# Side-chain replacements in a nanobody against a bacterial coiled-coil protein

The target was a bacterial coiled coil domain-containing protein. Its site was a helical surface rich in charged side chains, with an exposed leucine and tyrosine among them.

Target sequence: MSEKEAYEKKLQAQLDEWNSEIDKLKAKADKAEADAQLEYYQQIDALREKQEKSNQKLDELKSASDDAWKDLKTGIDSALDSLGRSLESAKSRFK

Starting nanobody (VHH): QVKLEESGGGSVQAGGSLRLSCAASGHISDIIRMGWFRQVPGKEREGVARIFVKVGATWYADSVRDRFTISQDNAKNTVYLQMNSLKLEDTAIYYCTLIDLFISYSRGSGIVWGQGTQVTVSS

Folding the sequences together gives this model.
């Protein structure tokens, strides 16, 4: 397995895990009182936007040549870090 | 599966108005949010307006606040984007988007995207 393939699999596994966690937050938002639901839906919306951006970066990685893929790494790592931090923040704010 | 159909795009002179529509159809269960993104070729997509359909709350990007209004017709699973006082920088492809509570996403985000509709603002 190439270094690129190992990186791809690690990223995909992380994104899959976070998708499952976001789905759990959706369930909490559905059960929340009306006063809290707007904030929870806004947090879910922001997470889905970051998830979409991260998936686009992963698609770019999959399309990159073996010679060029490392140039994408900083942007990918940044996008995943942003999503991960936002998810942990959202989890702490949901009751 | 859910499908989004946009309409109402086109060309208009600066200062003019357009109204976009987006109808959701298919296997819809419990919509959380509908909204609009736009993309200028070569740039990242940006959010324009959102409506959290269950509570009626809205959100707007700063660049369109007070010029654009999002509204909904829940009986038709449709949202509208009224775009007033259009500027050259509003030229973009506008995409309708939707988040549903129960739609499962095995290989993507949780966002359903329309095909997009072109809005062109000229001087």
């Amino acid at each position: 397995m190439s270094e690129k393939e190992a990186y791809e699999k690690k990223l995909q596994a992380q994104l899959d895990e976070w998708n499952s966690e976001i789905d759990k937050l959706k369930a909490k938002a559905d059960k929340a009182e009306a006063d809290a639901q707007l904030e929870y839906y806004q947090q879910i919306d922001a997470l889905r936007e970051k998830q979409e951006k991260s998936n686009q970066k992963l698609d770019e990685l999959k399309s990159a040549s073996d010679d060029a893929w490392k140039d994408l790494k900083t942007g990918i790592d940044s996008a995943l870090d942003s999503l991960g931090r936002s998810l942990e923040s959202a989890k702490s704010r949901f009751k | 599966q859910v499908k989004l159909e946009e309409s109402g795009g086109g060309s208009v002179q600066a200062g003019g108005s357009l109204r976009l529509s987006c109808a959701a159809s298919g296997h819809i269960s419990d919509i959380i949010r509908m909204g609009w993104f736009r993309q200028v070729p070569g740039k990242e997509r940006e959010g324009v307006a959102r409506i959290f359909v269950k509570v009626g709350a809205t959100w707007y990007a700063d660049s369109v606040r007070d010029r654009f209004t999002i509204s909904q017709d829940n009986a038709k699973n449709t949202v509208y984007l009224q775009m007033n006082s259009l500027k050259l920088e509003d030229t973009a492809i506008y995409y309708c988007t939707l988040i549903d509570l129960f739609i499962s996403y095995s290989r993507g985000s949780g966002i359903v995207w329309g095909q997009g509709t072109q809005v062109t603002v000229s001087s």

All structures were computed, and every binding outcome is a prediction drawn from a modelled interface, not a measurement. Residues are numbered sequentially along each chain, without an antibody scheme.

Initially, the binder's CDR2 loop covered target L38 and Y41, binder R33 and R50 paired with target D45, and CDR3 made contacts from target K26 to N55.

## A57I and G110P

The predicted interaction of this mutant lost strength against the starting design. Binder A57 in CDR2 had rested on target L38, and G110 in CDR3 had grazed target R48. The mutant could not be placed reliably, leaving the cause unresolved.

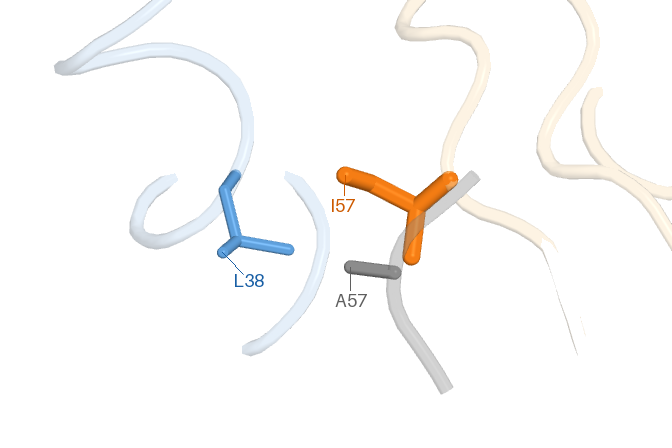
A57I beside target L38, with the old side chain gray, the new one orange and target residues blue. Dashes in these pictures mark polar contacts in a single prediction; the text counts only contacts that most of the models share.

## F52I and K54Y

This CDR2 pair underperformed the starting design in the prediction. Binder F52 had lain against target L38, Y41, Q42 and D45, while K54 had touched target Y41 and formed a salt bridge with target D30. No dependable pose emerged, but losing either the ring at 52 or the charge at 54 may have mattered.

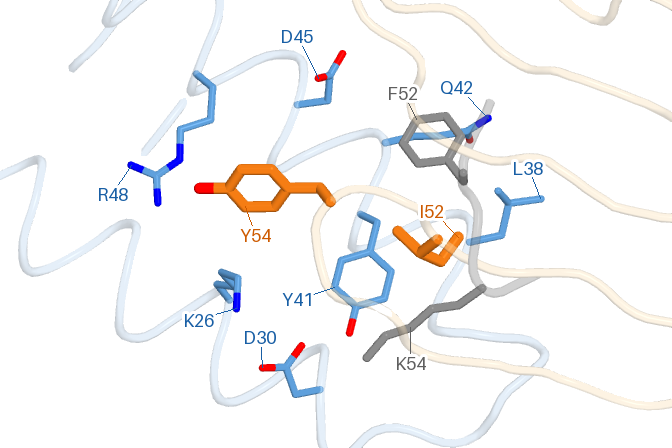
F52I and K54Y with target K26, D30, L38, Y41, Q42, D45 and R48.

## I99L and G108R

The modelled complex was likely tighter than with the starting design, and both CDR3 replacements were kept. Binder L99 preserved the packing against target D45 and R48. G108 had offered only a backbone hydrogen bond to target N55; R108 added further contact there, a backbone hydrogen bond to target Q51 and a salt bridge with target D59. Arginine's reach and charge may have helped, although neither replacement was tested alone.

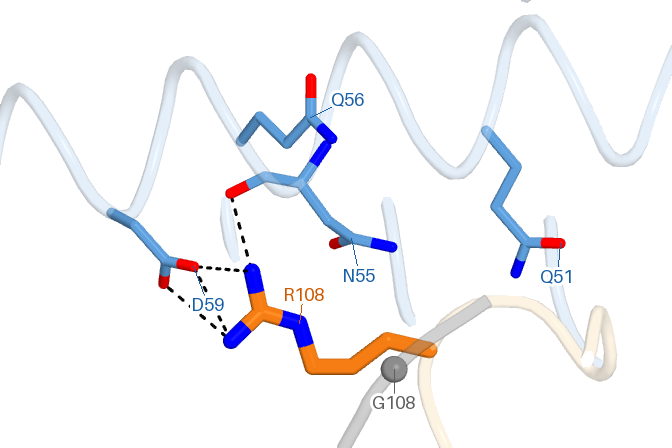
G108R with target Q51, N55, Q56 and D59.

## F52Y and L101G

The predicted interaction gained greatly in strength over the best design so far, and both replacements were carried forward. Binder Y52 retained phenylalanine's contacts and added a hydrogen bond to target D45, a natural partner for a hydroxyl. L101 had contacted target K26 and D30, whereas G101 only brushed K26. Binder D30 gained a salt bridge with target K26, while binder E44 lost its bridge to target K53. The benefit could have come from either replacement or both.

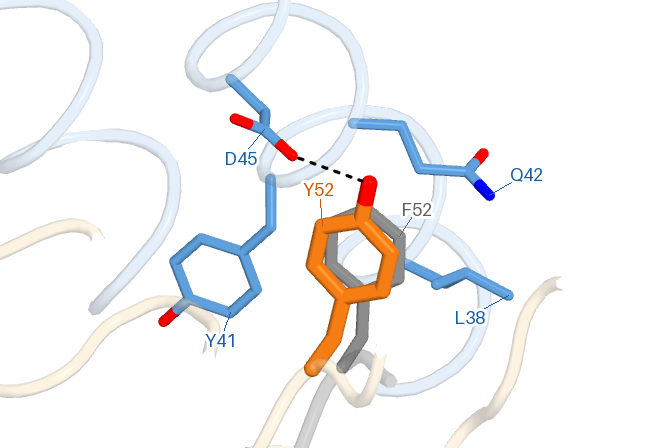
F52Y with target L38, Y41, Q42 and D45.

## Y52L and S109N

In the prediction, this mutant fell far short of the best design so far. Binder L52 lost the contact with target L38 and the hydrogen bond to target D45. S109 had engaged target R48, Q51 and E52, but N109 found no steady partner, and the binder shifted. Both losses plausibly contributed.

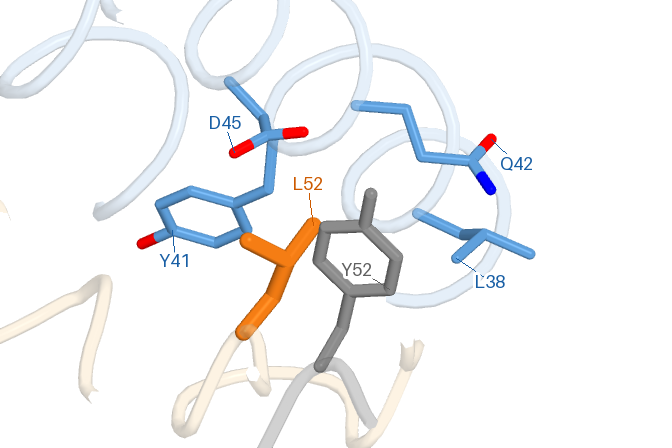
Y52L with target L38, Y41, Q42 and D45.

## R33Y and R50Y

The complex was predicted to be far looser than with the best design so far. Binder R33 in CDR1 and R50 in CDR2 had each formed salt bridges with target D45 and E49. The mutant's placement was uncertain, but neutral tyrosines presumably could not replace the charges facing this acidic patch.

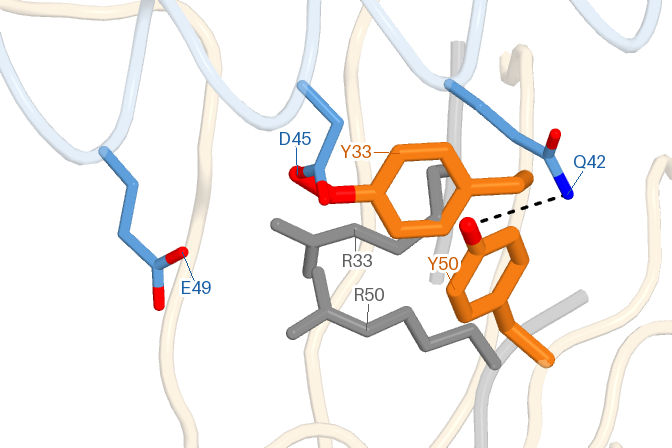
R33Y and R50Y with target Q42, D45 and E49.

## G101W and R107M

The computed interaction lost much of its strength against the best design so far. Binder W101 reached target K26, I44 and R48, but binder I32 lost contact with K26. R107 had touched target Q12 and made a backbone hydrogen bond to target N55, which M107 merely skimmed. The added bulk apparently did not offset these losses.

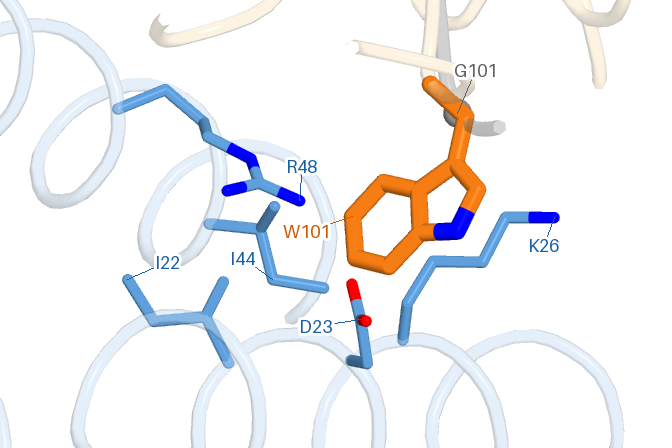
G101W with target I22, D23, K26, I44 and R48.

## R50T and R107M

This pair was predicted to underperform the best design so far by a wide margin. Threonine could not reproduce the salt bridges from binder R50 to target D45 and E49, and methionine replaced the arginine that had met target Q12 and N55. No trustworthy pose was available to separate the effects.

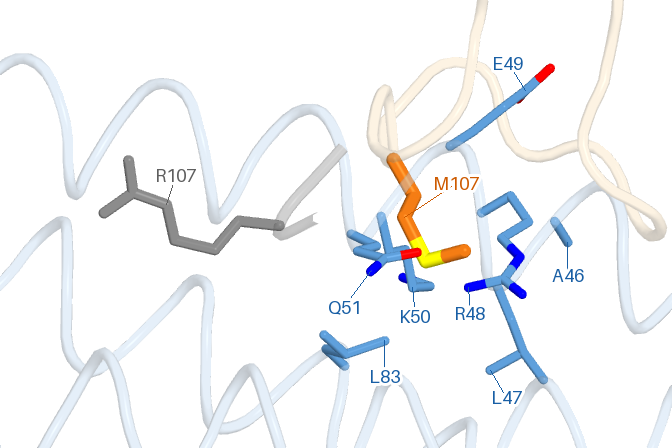
R107M, with the mutant overlaid on the earlier design's pose, beside target A46 to Q51 and L83.

## R33K and Y52P

The modelled complex was likely much looser than with the best design so far. Lysine kept the charge that binder R33 had presented to target D45 and E49, but not its hydrogen-bonding geometry. Proline removed the ring and hydroxyl of binder Y52 and may have distorted CDR2. Without a reliable placement, these explanations remained tentative.

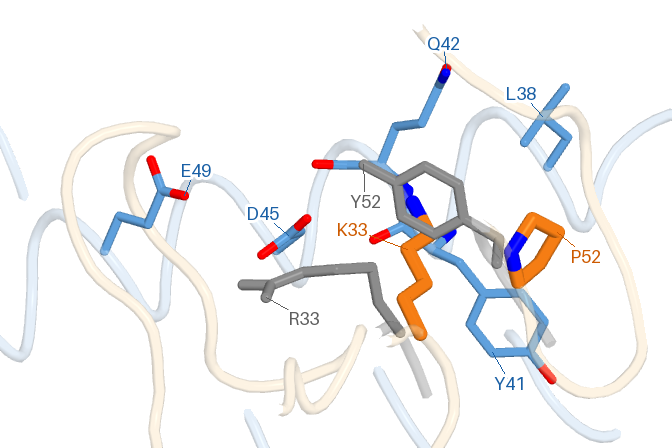
Y52P and R33K, with the mutant overlaid on the earlier design's pose, beside target L38, Y41, Q42, D45 and E49.

## V55A and R107M

The predicted interaction weakened sharply against the best design so far. Binder V55 had spanned target Q37, L38 and Y41, whereas the smaller alanine reached only L38. M107 exchanged arginine's contacts for a faint touch on target N19, and binder W113 lost its hydrogen bond to target E52. Every mutant carrying R107M had fared poorly, though always with another replacement present.

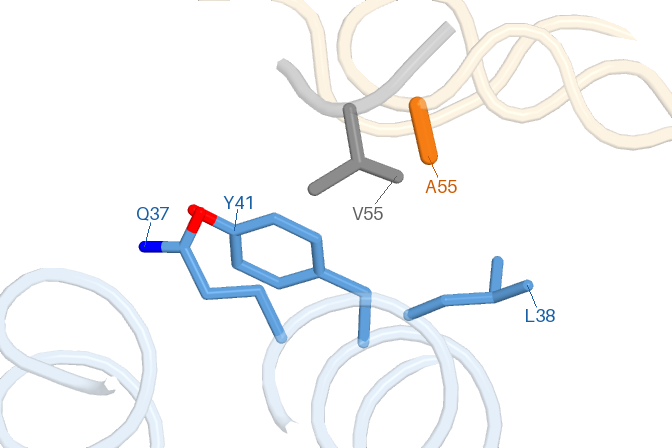
V55A with target Q37, L38 and Y41.

## I32T and R107K

This mutant stood far below the best design so far in predicted binding. Binder T32 kept isoleucine's contact with target Y41 but not with K26. K107 made no lasting contact, and binder R33 lost its salt bridge with target E49. Positive charge alone may therefore be insufficient at 107.

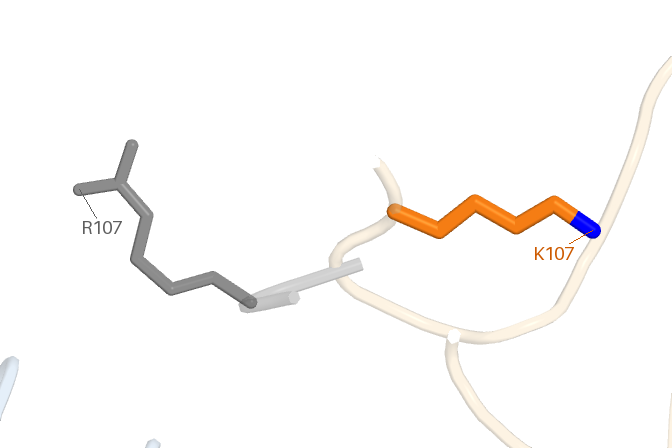
R107K, with the old binder overlaid on the new pose and no target residue close enough to draw.

## Y52M and V55I

The complex was expected to be looser than with the best design so far. Binder M52 and I55 both still met target L38, but both lost target Y41, and the hydrogen bond from position 52 to target D45 disappeared. Hydrophobicity alone seemed a poor substitute for the previous fit.

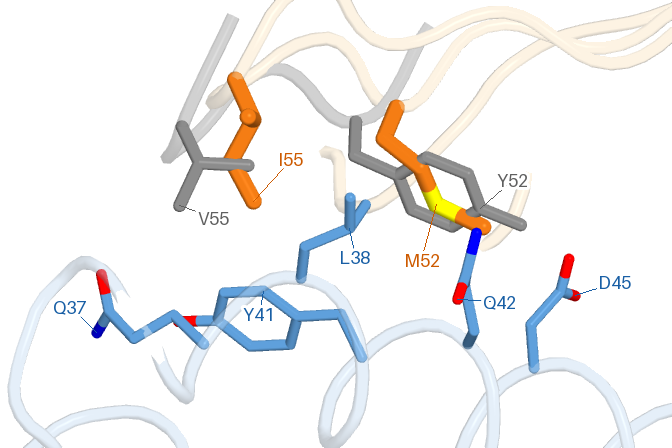
Y52M and V55I with target Q37, L38, Y41, Q42 and D45.

## D30L and R50V

The computed interaction was far weaker than that of the best design so far. Binder L30 removed the close approach of like charges between binder D30 and target D30, but also the salt bridge with target K26. V50 lost the bridges to target D45 and E49 and made no stable contact. The lost charge pairs probably outweighed any relief of repulsion.

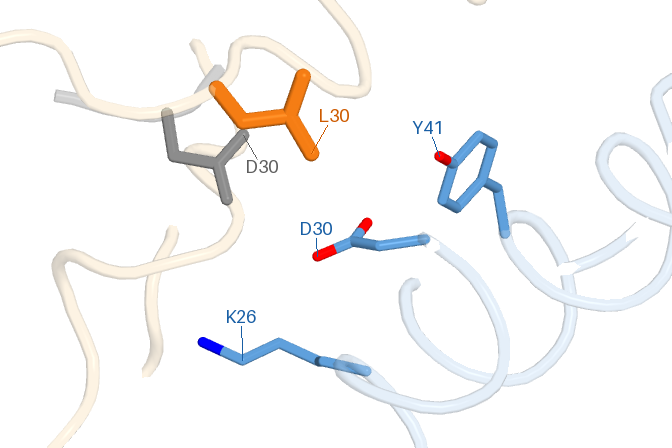
Binder D30L with target K26, D30 and Y41.

## K54R and G101Q

In the prediction, this pair greatly underperformed the best design so far. Binder R54 stayed against target Y41 and near the like-charged K26, adding a salt bridge with target D30. Q101 made fuller contact with target K26 than glycine had. These apparent gains did not explain the result.

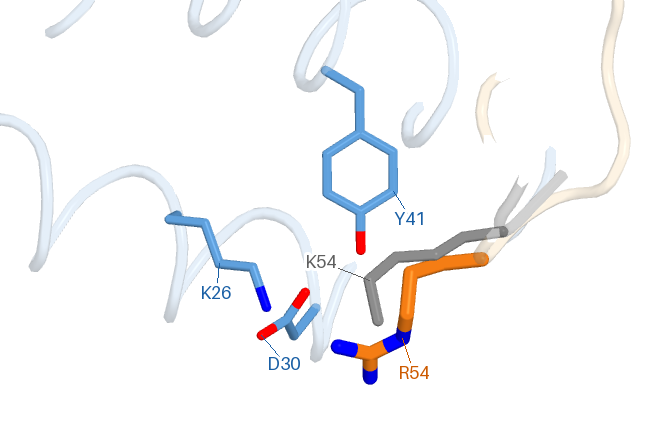
K54R with target K26, D30 and Y41.

## V53P and S104R

The modelled complex was likely tighter than with the best design so far, and both replacements were kept. Neither position contacted the target consistently, before or after. Elsewhere, binder R33 gained packing against target D45, and binder S109 a hydrogen bond to target E52. An indirect effect on loop shape or overall charge was possible but not established.

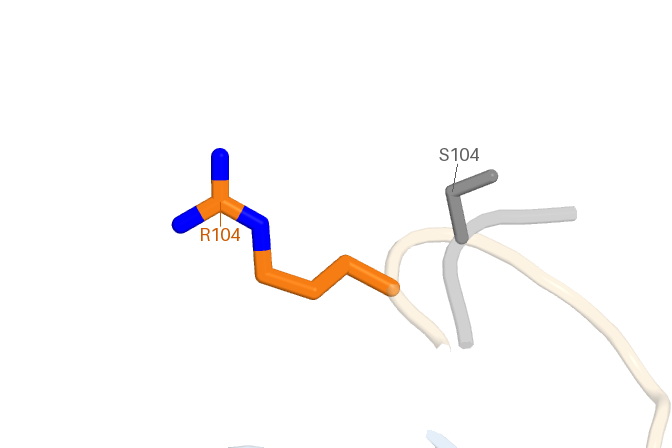
S104R, with no target residue close enough to draw.

## R108V and I111R

The predicted interaction lost a great deal of strength against the best design so far. By this stage binder R108 only grazed target N19, R48 and Q51, and V108 had no steady partner. I111 had lain against target R48, E49 and E52; R111 kept the E49 contact and formed salt bridges with target D45 and E52. However, the bridges from binder R33 to target E49 and binder D30 to target K26 broke, suggesting that another arginine here disturbed existing pairs.

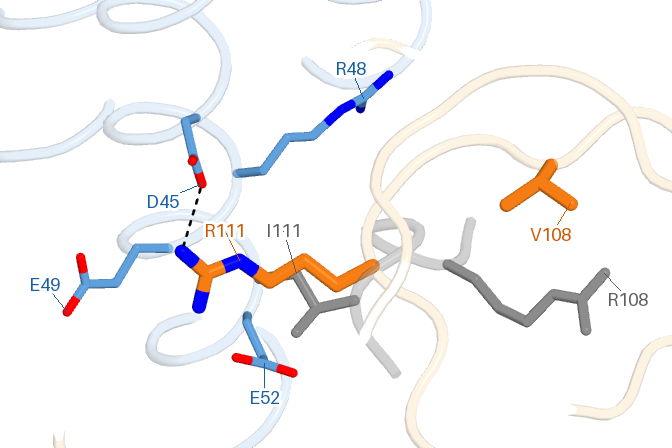
I111R and R108V with target D45, R48, E49 and E52.

## L99R and R108N

This mutant trailed far behind the best design so far in predicted binding. Binder L99 had sat against target D45 and R48, while R108 had made only glancing contacts. An arginine at 99 might have been repelled by target R48, but no reliable pose was obtained to confirm this.

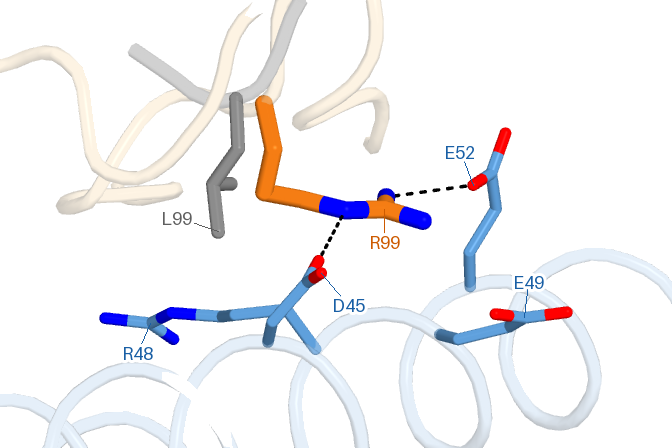
L99R with target D45, R48, E49 and E52.

## The final design

The best design overall carried F52Y, V53P, I99L, L101G, S104R and G108R. It was predicted to bind far better than the start, with a confidently modelled interface.

Final sequence: QVKLEESGGGSVQAGGSLRLSCAASGHISDIIRMGWFRQVPGKEREGVARIYPKVGATWYADSVRDRFTISQDNAKNTVYLQMNSLKLEDTAIYYCTLLDGFIRYSRRSGIVWGQGTQVTVSS

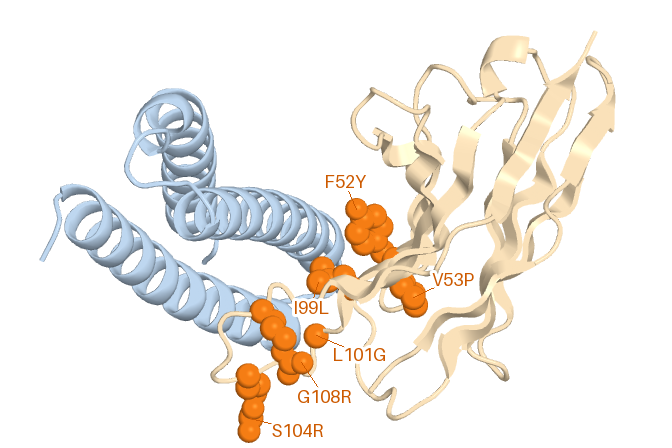
The whole final complex, with the target pale blue, the binder pale orange and side chains differing from the start as orange spheres.

## What this target wants from a binder

The predictions favored tyrosine at binder position 52, covering target L38 and Y41 while hydrogen-bonding to D45, with the branched hydrophobic side chains of binder I32 and V55 nearby. They favored arginines at binder 33 and 50 opposite target D45 and E49, and aliphatic side chains at 99 and 111 against target R48. In the final model, binder R107 extended the interface to target Q12, D16, Q51 and N55, while binder S109 and W113 hydrogen-bonded to target E52.

The predictions disfavored a non-aromatic residue at binder 52, the loss of arginine at 33, 50 or 107, larger side chains in place of G101, and arginine at 99 or 111. Because replacements came in pairs, these positional preferences remain inferences. Overall, the predictions favored preserving the aromatic contact and its neighbouring charge pairs over adding salt bridges at their expense.